A glutamate set between a leucine and an arginine lies in the middle of a largely helical site on kinase binding protein CGI-121, where acidic side chains mix with nonpolar patches. The binder is a 63-residue minibinder that meets this site with two helices. All structures and binding effects here are computed, and none is measured.

Target: MDRITCEIHRATARIDDKIAFLHRVRAIADTYETHIILFDADLMAGEKHVRTALEHAYRSYAAGTPIANSLEMEVLLYAAGTRQCLVATNFGIHQGENRLYTCICPPAAGARKELAAVMTFVEEEFGGIDEAKAERLMEAFGITRDELEAVGEDRIAELVLERVALLDVYR

Starting binder: NEEIVIVLAILRYLIRNVRREIKRLRRSGSSSESIRIYIKLLKILIKIYREYLEKFIEEIENQ

Modelled complex:
Amino acid sequence: MDRITCEIHRATARIDDKIAFLHRVRAIADTYETHIILFDADLMAGEKHVRTALEHAYRSYAAGTPIANSLEMEVLLYAAGTRQCLVATNFGIHQGENRLYTCICPPAAGARKELAAVMTFVEEEFGGIDEAKAERLMEAFGITRDELEAVGEDRIAELVLERVALLDVYR
Amino acid sequence: NEEIVIVLAILRYLIRNVRREIKRLRRSGSSSESIRIYIKLLKILIKIYREYLEKFIEEIENQ
């Protein structure tokens, strides 16, 4: 299957009502005939993690063997490296302040403009993986200190990507 | 592609078990020669794991 084309944006959002926020996002996605996937940037190991999760989920749908009932959930399952939807929702939006990767798949002119009513797009990269973020990723993906020391602490994003790919192997 | 991911999973499992065995040998007061052999094995496994991790990442970047 060919590569998936998506818009990948960075945004912040104050979310007081998670259900209402998701309904608003869904309505925009339906209007522009696209899918909008929202990732908690604090649990994502960078843009490549986002792209890898998207690719695995689309490949699963193209093969007719998705784990989840929706593409949006399928992407979160791969992003989290889990078959458990409840665990995967932790990789989506949360009540309160959110730093997001906001993905529009396929690209849809105007959808970003509509989303600007409920989130603030940022042009800066979210930065690297500091020690606090590294600890969050280790906990989320079951990466041990011994493992990270063995490969090098600067390679934690690679270990996360391997975990994501492993979900596809275990299906 | 799938093969590289499977090899990485196997290597991770082997590394974990070799580390566990080294700890067990140290607690039991086993000879330093026995422990040294397992440490050498651990170093080899880690080297191979890093090589395969690099292959995995290169494959992702080339897709």

That glutamate is the target's Glu162, and every residue numbered above 63 is likewise the target's. Each mutant is compared with its parent, the best design up to that point.

## Mutant 1

Swapping Glu2 to Arg and Leu8 to Ile, both in helix 1, gives a large predicted gain. Position 2 trades a faint contact with Val169 for one with Asp168, where a positive charge may be more welcome. Ile8 rests on Glu162, as leucine did. The binder's Arg19 gains a salt bridge to Asp146, and its Ala9 reaches Tyr170. Neither swap can be credited separately, and both pass to the new parent.

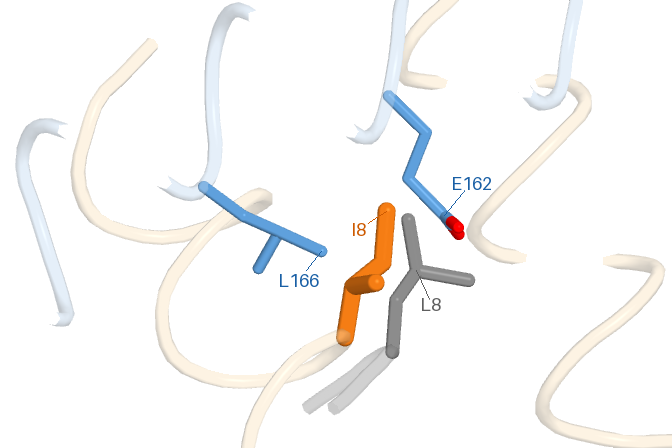
Leu8 to Ile near Glu162 and Leu166, with the old side chain gray, the new one orange and target residues blue. In every panel, a dashed line is a polar contact in that particular model; the description keeps to bonds found in a majority of the models.

## Mutant 2

With Arg16 to Ile and Arg50 to Lys, computed binding goes down sharply, and the binder has no reliable placement. In the parent, Arg50 of helix 2 hydrogen-bonds to the backbone of Ala150, while Arg16 of helix 1 has no lasting target contact. Losing either arginine could be responsible.

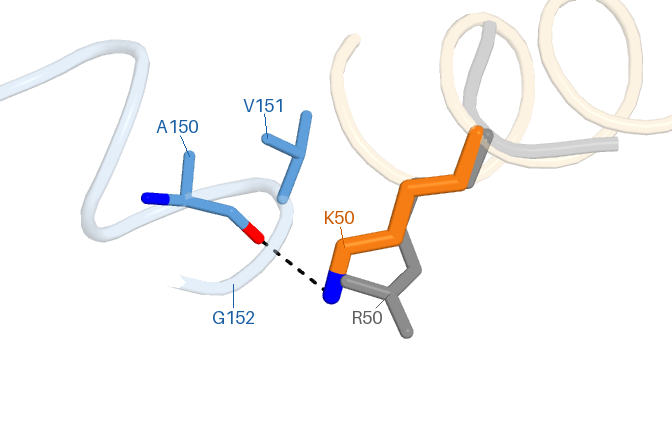
Arg50 to Lys beside the target's Ala150, Val151 and Gly152.

## Mutant 3

Tyr49 to Phe with Ile60 to Met, both in helix 2, is computed to be strongly unfavorable. Without its hydroxyl, ring 49 loses the hydrogen bond to Glu162 and lies against Glu147, Val151 and Leu159. Met60 keeps isoleucine's contact with Leu161 but leaves the target's Lys48. The loss cannot be assigned to one swap.

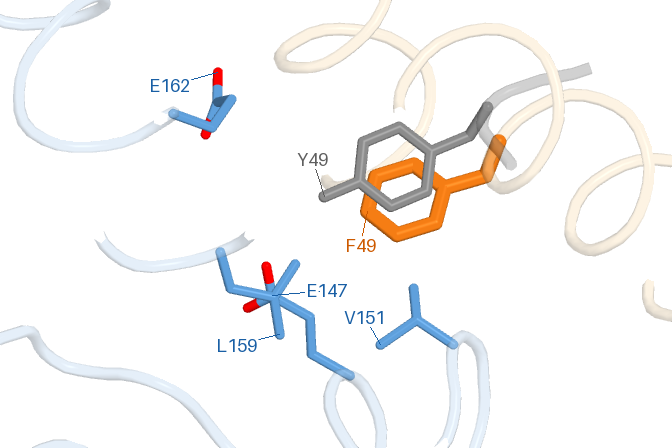
Tyr49 to Phe among the target's Glu147, Val151, Leu159 and Glu162.

## Mutant 4

A large predicted loss follows Arg12 to Lys and Leu53 to Met. In helix 1, Lys12 preserves the salt bridges to Glu147 and Glu162 but gives up packing against Leu166. In helix 2, Met53 adds Leu159 and Glu162 to its Val151 contact, while the binder's Tyr49 loses its hold on Glu162. Keeping the charge pairs is apparently not enough.

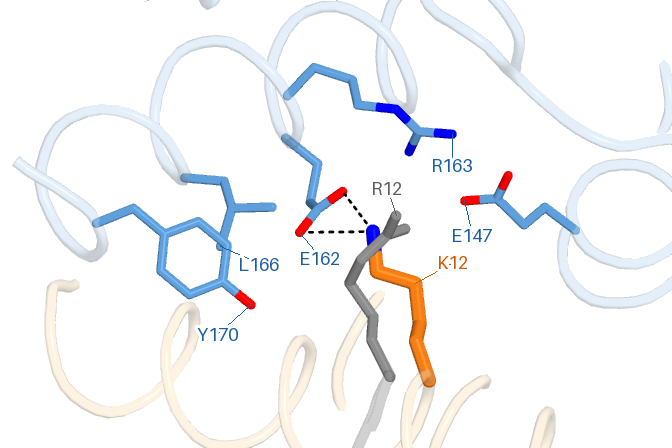
Arg12 to Lys with the target's Glu147, Glu162, Arg163 and Leu166.

## Mutant 5

Tyr49 to Phe, Arg50 to Lys and Glu54 to Asp, all in helix 2, leave computed binding about level, so the parent stays. Phe49 exchanges Glu162 for Leu159, Lys50 replaces the Ala150 hydrogen bond with packing on Val151, and Asp54 retains the salt bridge to Arg155. Since Phe49 and Lys50 are tolerated here, their partner swaps may explain the losses in mutants 3 and 2.

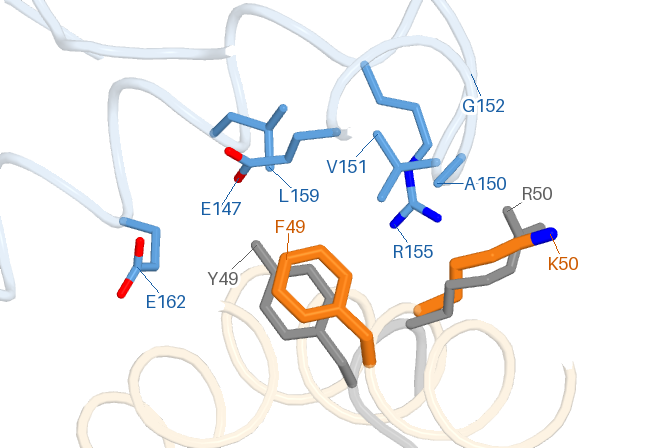
Tyr49 to Phe and Arg50 to Lys near the target's Ala150, Val151, Leu159 and Glu162.

## Mutant 6

Changing Ile8 to Lys and Arg19 to Gln in helix 1 brings a steep predicted loss, with no dependable model of the complex. Lysine replaces a branched nonpolar group that lay against Glu162, and neutral glutamine cannot reproduce the salt bridge to Asp146. Either change could outweigh any attraction between Lys8 and the glutamate.

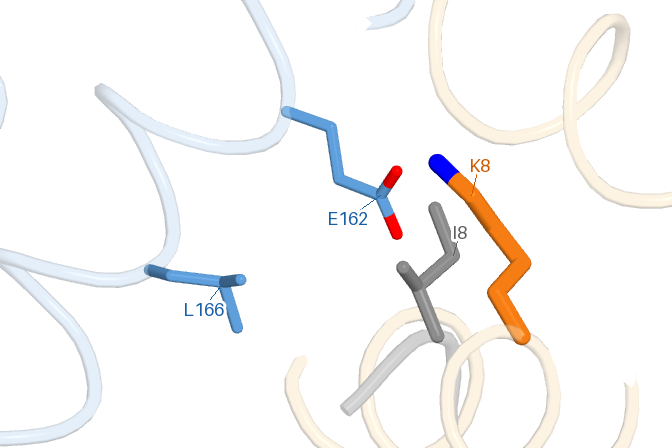
Ile8 to Lys next to the target's Glu162 and Leu166.

## Mutant 7

Val18 to Ala, Tyr49 to Phe and Ile57 to Val send computed binding far down, leaving the binder's position uncertain. The parent's Ile57 rests on Glu158, which valine may be too short to reach. Val18 makes no persistent target contact, so shrinking it might instead weaken the binder's own fold. Phe49 again removes the hydroxyl that bonded to Glu162.

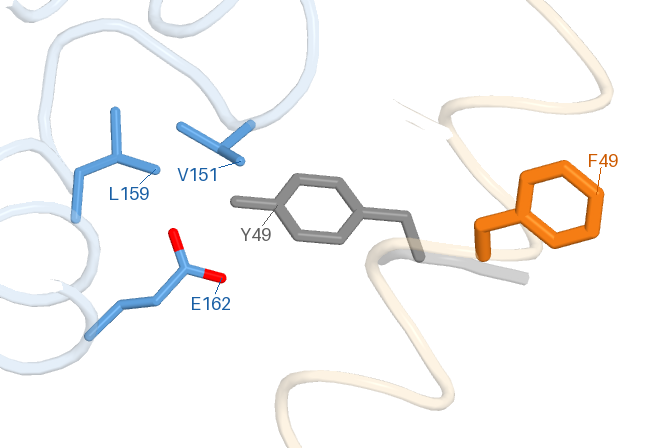
Tyr49 to Phe facing the target's Val151, Leu159 and Glu162.

## Mutant 8

Ile15 to Met, Ile46 to Lys and Tyr49 to Phe together yield a predicted gain. In helix 1, the longer Met15 reaches Asp146 and Glu147, where isoleucine had no regular contact. In helix 2, Lys46 keeps the packing against Ala150 and adds salt bridges to Asp146 and Glu149, a plausible match for this acidic stretch. Phe49 covers Glu147, Val151 and Leu159, so the tyrosine hydrogen bond seems dispensable here. All three swaps carry forward.

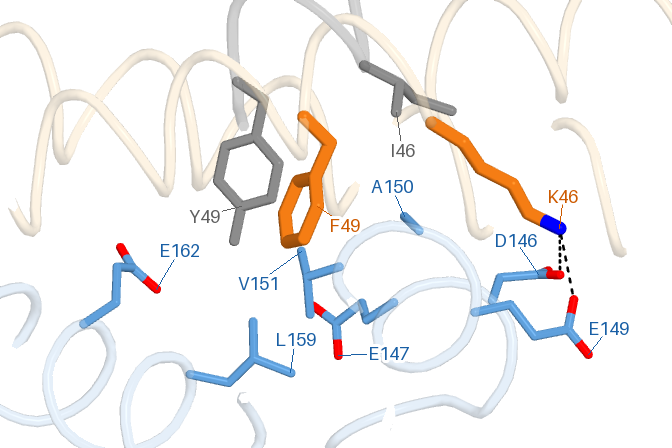
Tyr49 to Phe and Ile46 to Lys near the target's Asp146, Glu149, Val151 and Leu159.

## Mutant 9

Arg2 to Asn with Lys46 to Pro is computed to be unfavorable. Asn2 only grazes Asp168 and Val169, whereas this parent's arginine lies against Val169. Pro46 still meets Ala150 but forfeits the salt bridges to Asp146 and Glu149. Proline also lacks the backbone NH that helical hydrogen bonding uses, so it may distort helix 2.

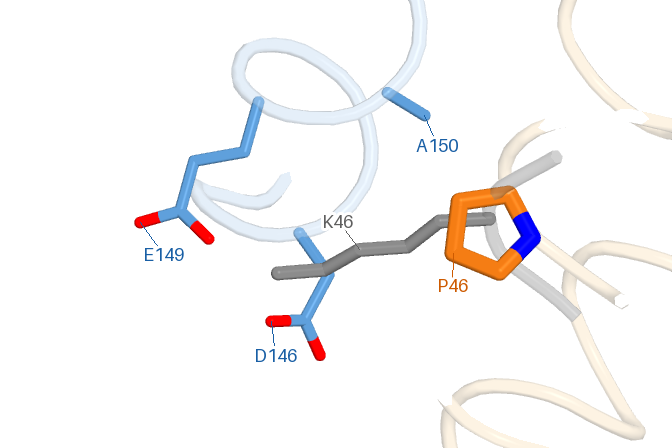
Lys46 to Pro beside the target's Asp146, Glu149 and Ala150.

## Mutant 10

Computed binding goes down heavily with Arg12 to Leu, Lys46 to Val and Glu54 to Trp, and no credible binding mode emerges. Each swap removes a charged partner: Arg12 paired with Glu147 and Glu162, Lys46 with Asp146 and Glu149, and Glu54 with Arg155. Nonpolar replacements probably leave these target charges poorly satisfied.

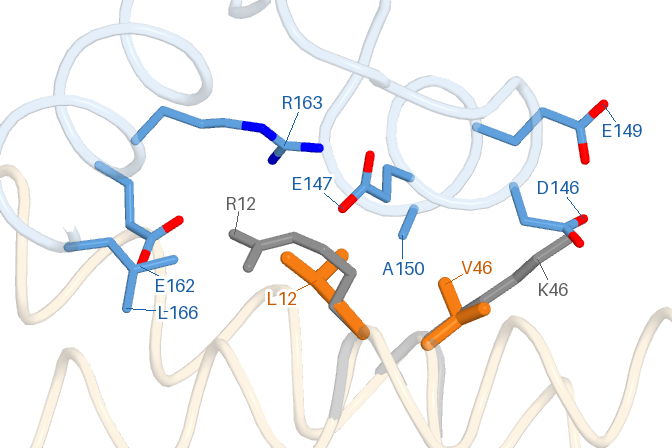
Arg12 to Leu and Lys46 to Val, overlaid on the parent's pose, near the target's Asp146, Glu147, Glu149 and Glu162.

## Mutant 11

Phe49 to Val and Arg50 to Lys produce a predicted loss. The small valine merely brushes Ala150, abandoning the ring's contacts with Glu147, Val151 and Leu159. Lys50 stays against Val151, as arginine did. Given that Lys50 was tolerated in mutant 5, the missing ring is the likelier cause.

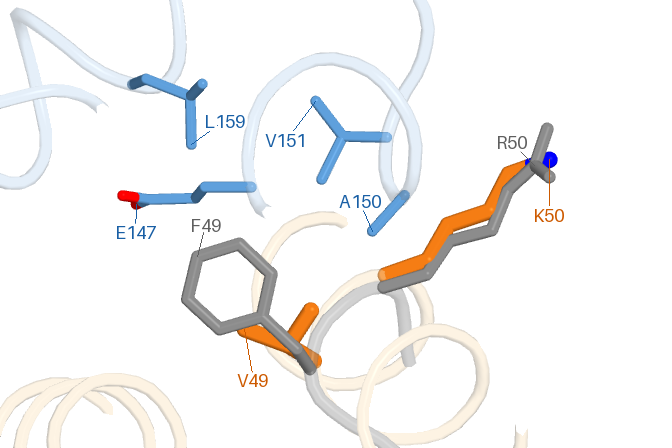
Arg50 to Lys and Phe49 to Val near the target's Glu147, Ala150, Val151 and Leu159.

## Mutant 12

The helix 1 swaps Ile6 to Leu, Ile8 to Leu and Met15 to Gln are computed to be highly unfavorable. The leucines keep the respective contacts with Val169 and Glu162. The more polar Gln15 withdraws from Asp146 and Glu147, and the binder's Lys46 loses its salt bridge to Asp146. This points toward position 15, although the leucines may contribute, and Leu8 reverses a swap from mutant 1.

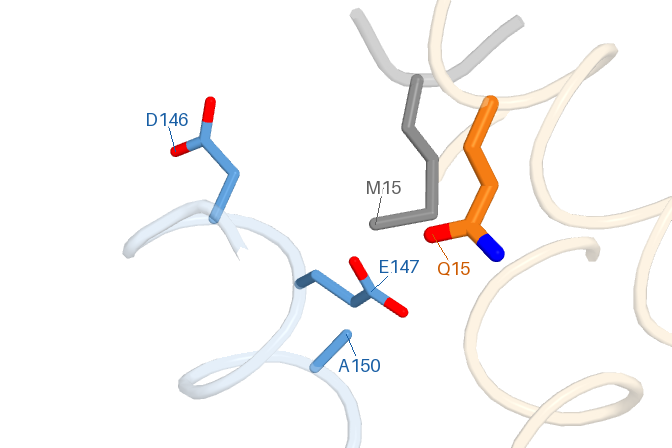
Met15 to Gln by the target's Asp146, Glu147 and Ala150.

## Mutant 13

Arg2 to Ala, Ile8 to Glu and Ala9 to Val cause a large predicted loss, and the binder cannot be placed with confidence. Glu8 would put a negative charge beside Glu162, where repulsion is likely. Ala2 removes the long side chain that lay on Val169, and Val9 adds bulk near Leu166 and Tyr170, which alanine only skimmed.

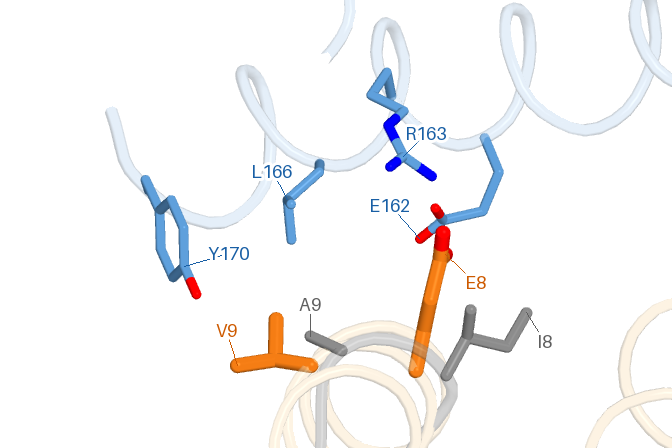
Ile8 to Glu and Ala9 to Val, overlaid on the parent's pose, near the target's Glu162, Leu166 and Tyr170.

## Mutant 14

For Leu42 to Ala and Phe49 to Leu in helix 2, computed binding goes down substantially. Ala42 gives up a marginal contact with Asp146. Leu49 leaves Val151 and Leu159 and scarcely reaches Glu147, while the binder's Arg50 slips off Val151. As with valine, an aliphatic group seems unable to replace the ring, though Ala42 may add to the loss.

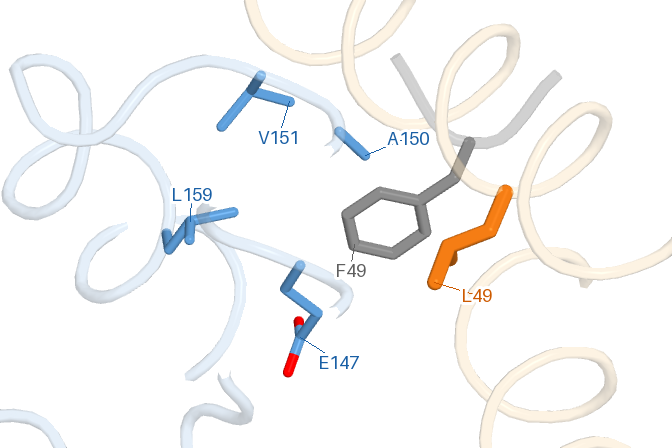
Phe49 to Leu among the target's Glu147, Ala150, Val151 and Leu159.

## Mutant 15

Arg12 to Lys alongside Arg16 to Leu is computed to be very unfavorable. Lys12 retains the salt bridge to Glu162 but not to Glu147. Leu16 cannot make the hydrogen bond that this parent's Arg16 donates to the backbone of Gly142, in a target loop. Arginine's broad guanidinium group may suit both positions, despite the nearby positive charge of Arg163.

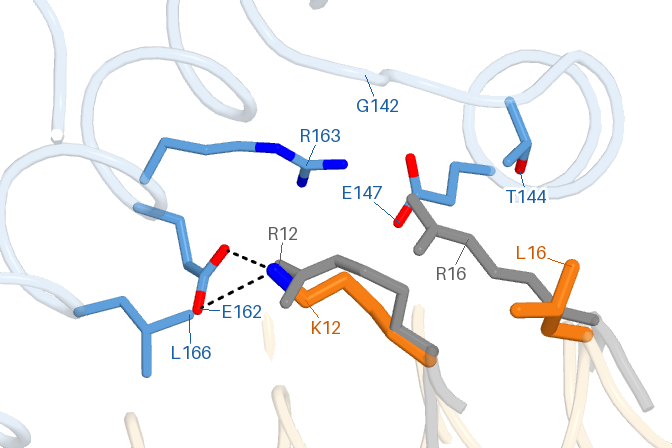
Arg12 to Lys and Arg16 to Leu near the target's Gly142, Glu147, Glu162 and Arg163.

## Mutant 16

With Tyr52 to Trp and Glu54 to Asp in helix 2, computed binding goes up, and both swaps are kept. Neither aromatic residue at 52 contacts the target consistently, and Asp54 preserves the salt bridge to Arg155. The binder's Arg50 regains its hydrogen bond to the Ala150 backbone and no longer sits close to Arg155. That adjustment may help, but the swapped residues' own contacts do not explain the gain.

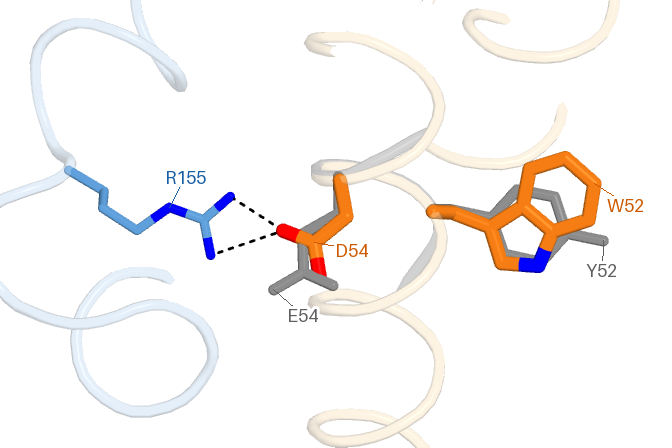
Glu54 to Asp and Tyr52 to Trp, shown with the target's Arg155.

## The resulting design

Mutant 16 is the best overall, with a confidently modelled interface and a large predicted gain over the start. It carries Arg2, Ile8, Met15, Lys46, Phe49, Trp52 and Asp54.

Final binder: NREIVIVIAILRYLMRNVRREIKRLRRSGSSSESIRIYIKLLKILKKIFREWLDKFIEEIENQ

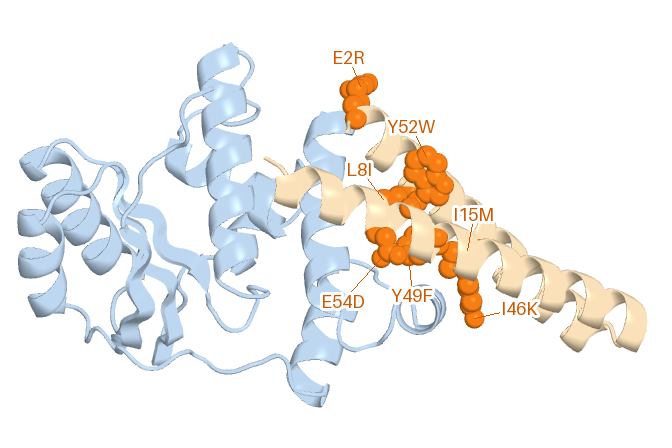
The final complex, with the target pale blue, the binder pale orange and side chains that differ from the start as orange spheres.

The predictions favor a binder that answers the target's acidic residues with long, positive side chains: Arg12 for Glu147 and Glu162, Arg19 for Asp146, and Lys46 for Asp146 and Glu149. Arg16 and Arg50 add hydrogen bonds to the target backbone, while an acid at 54 pairs with Arg155.

The favored designs also have an aromatic ring at 49 over Val151 and Leu159, methionine at 15 against Asp146 and Glu147, and isoleucine at 8 against Glu162. The binder's Arg2, Val5 and Ile6 cover Val169, and its Leu53, Phe56 and Ile57 extend the packing from Val151 to Ala165.

Because swaps always came in groups, the warnings are inferences. The predictions argue against replacing Arg12 or Arg16, putting either charge at 8, placing valine or leucine at 49, introducing proline at 46, or stripping the charged side chains that pair with the target.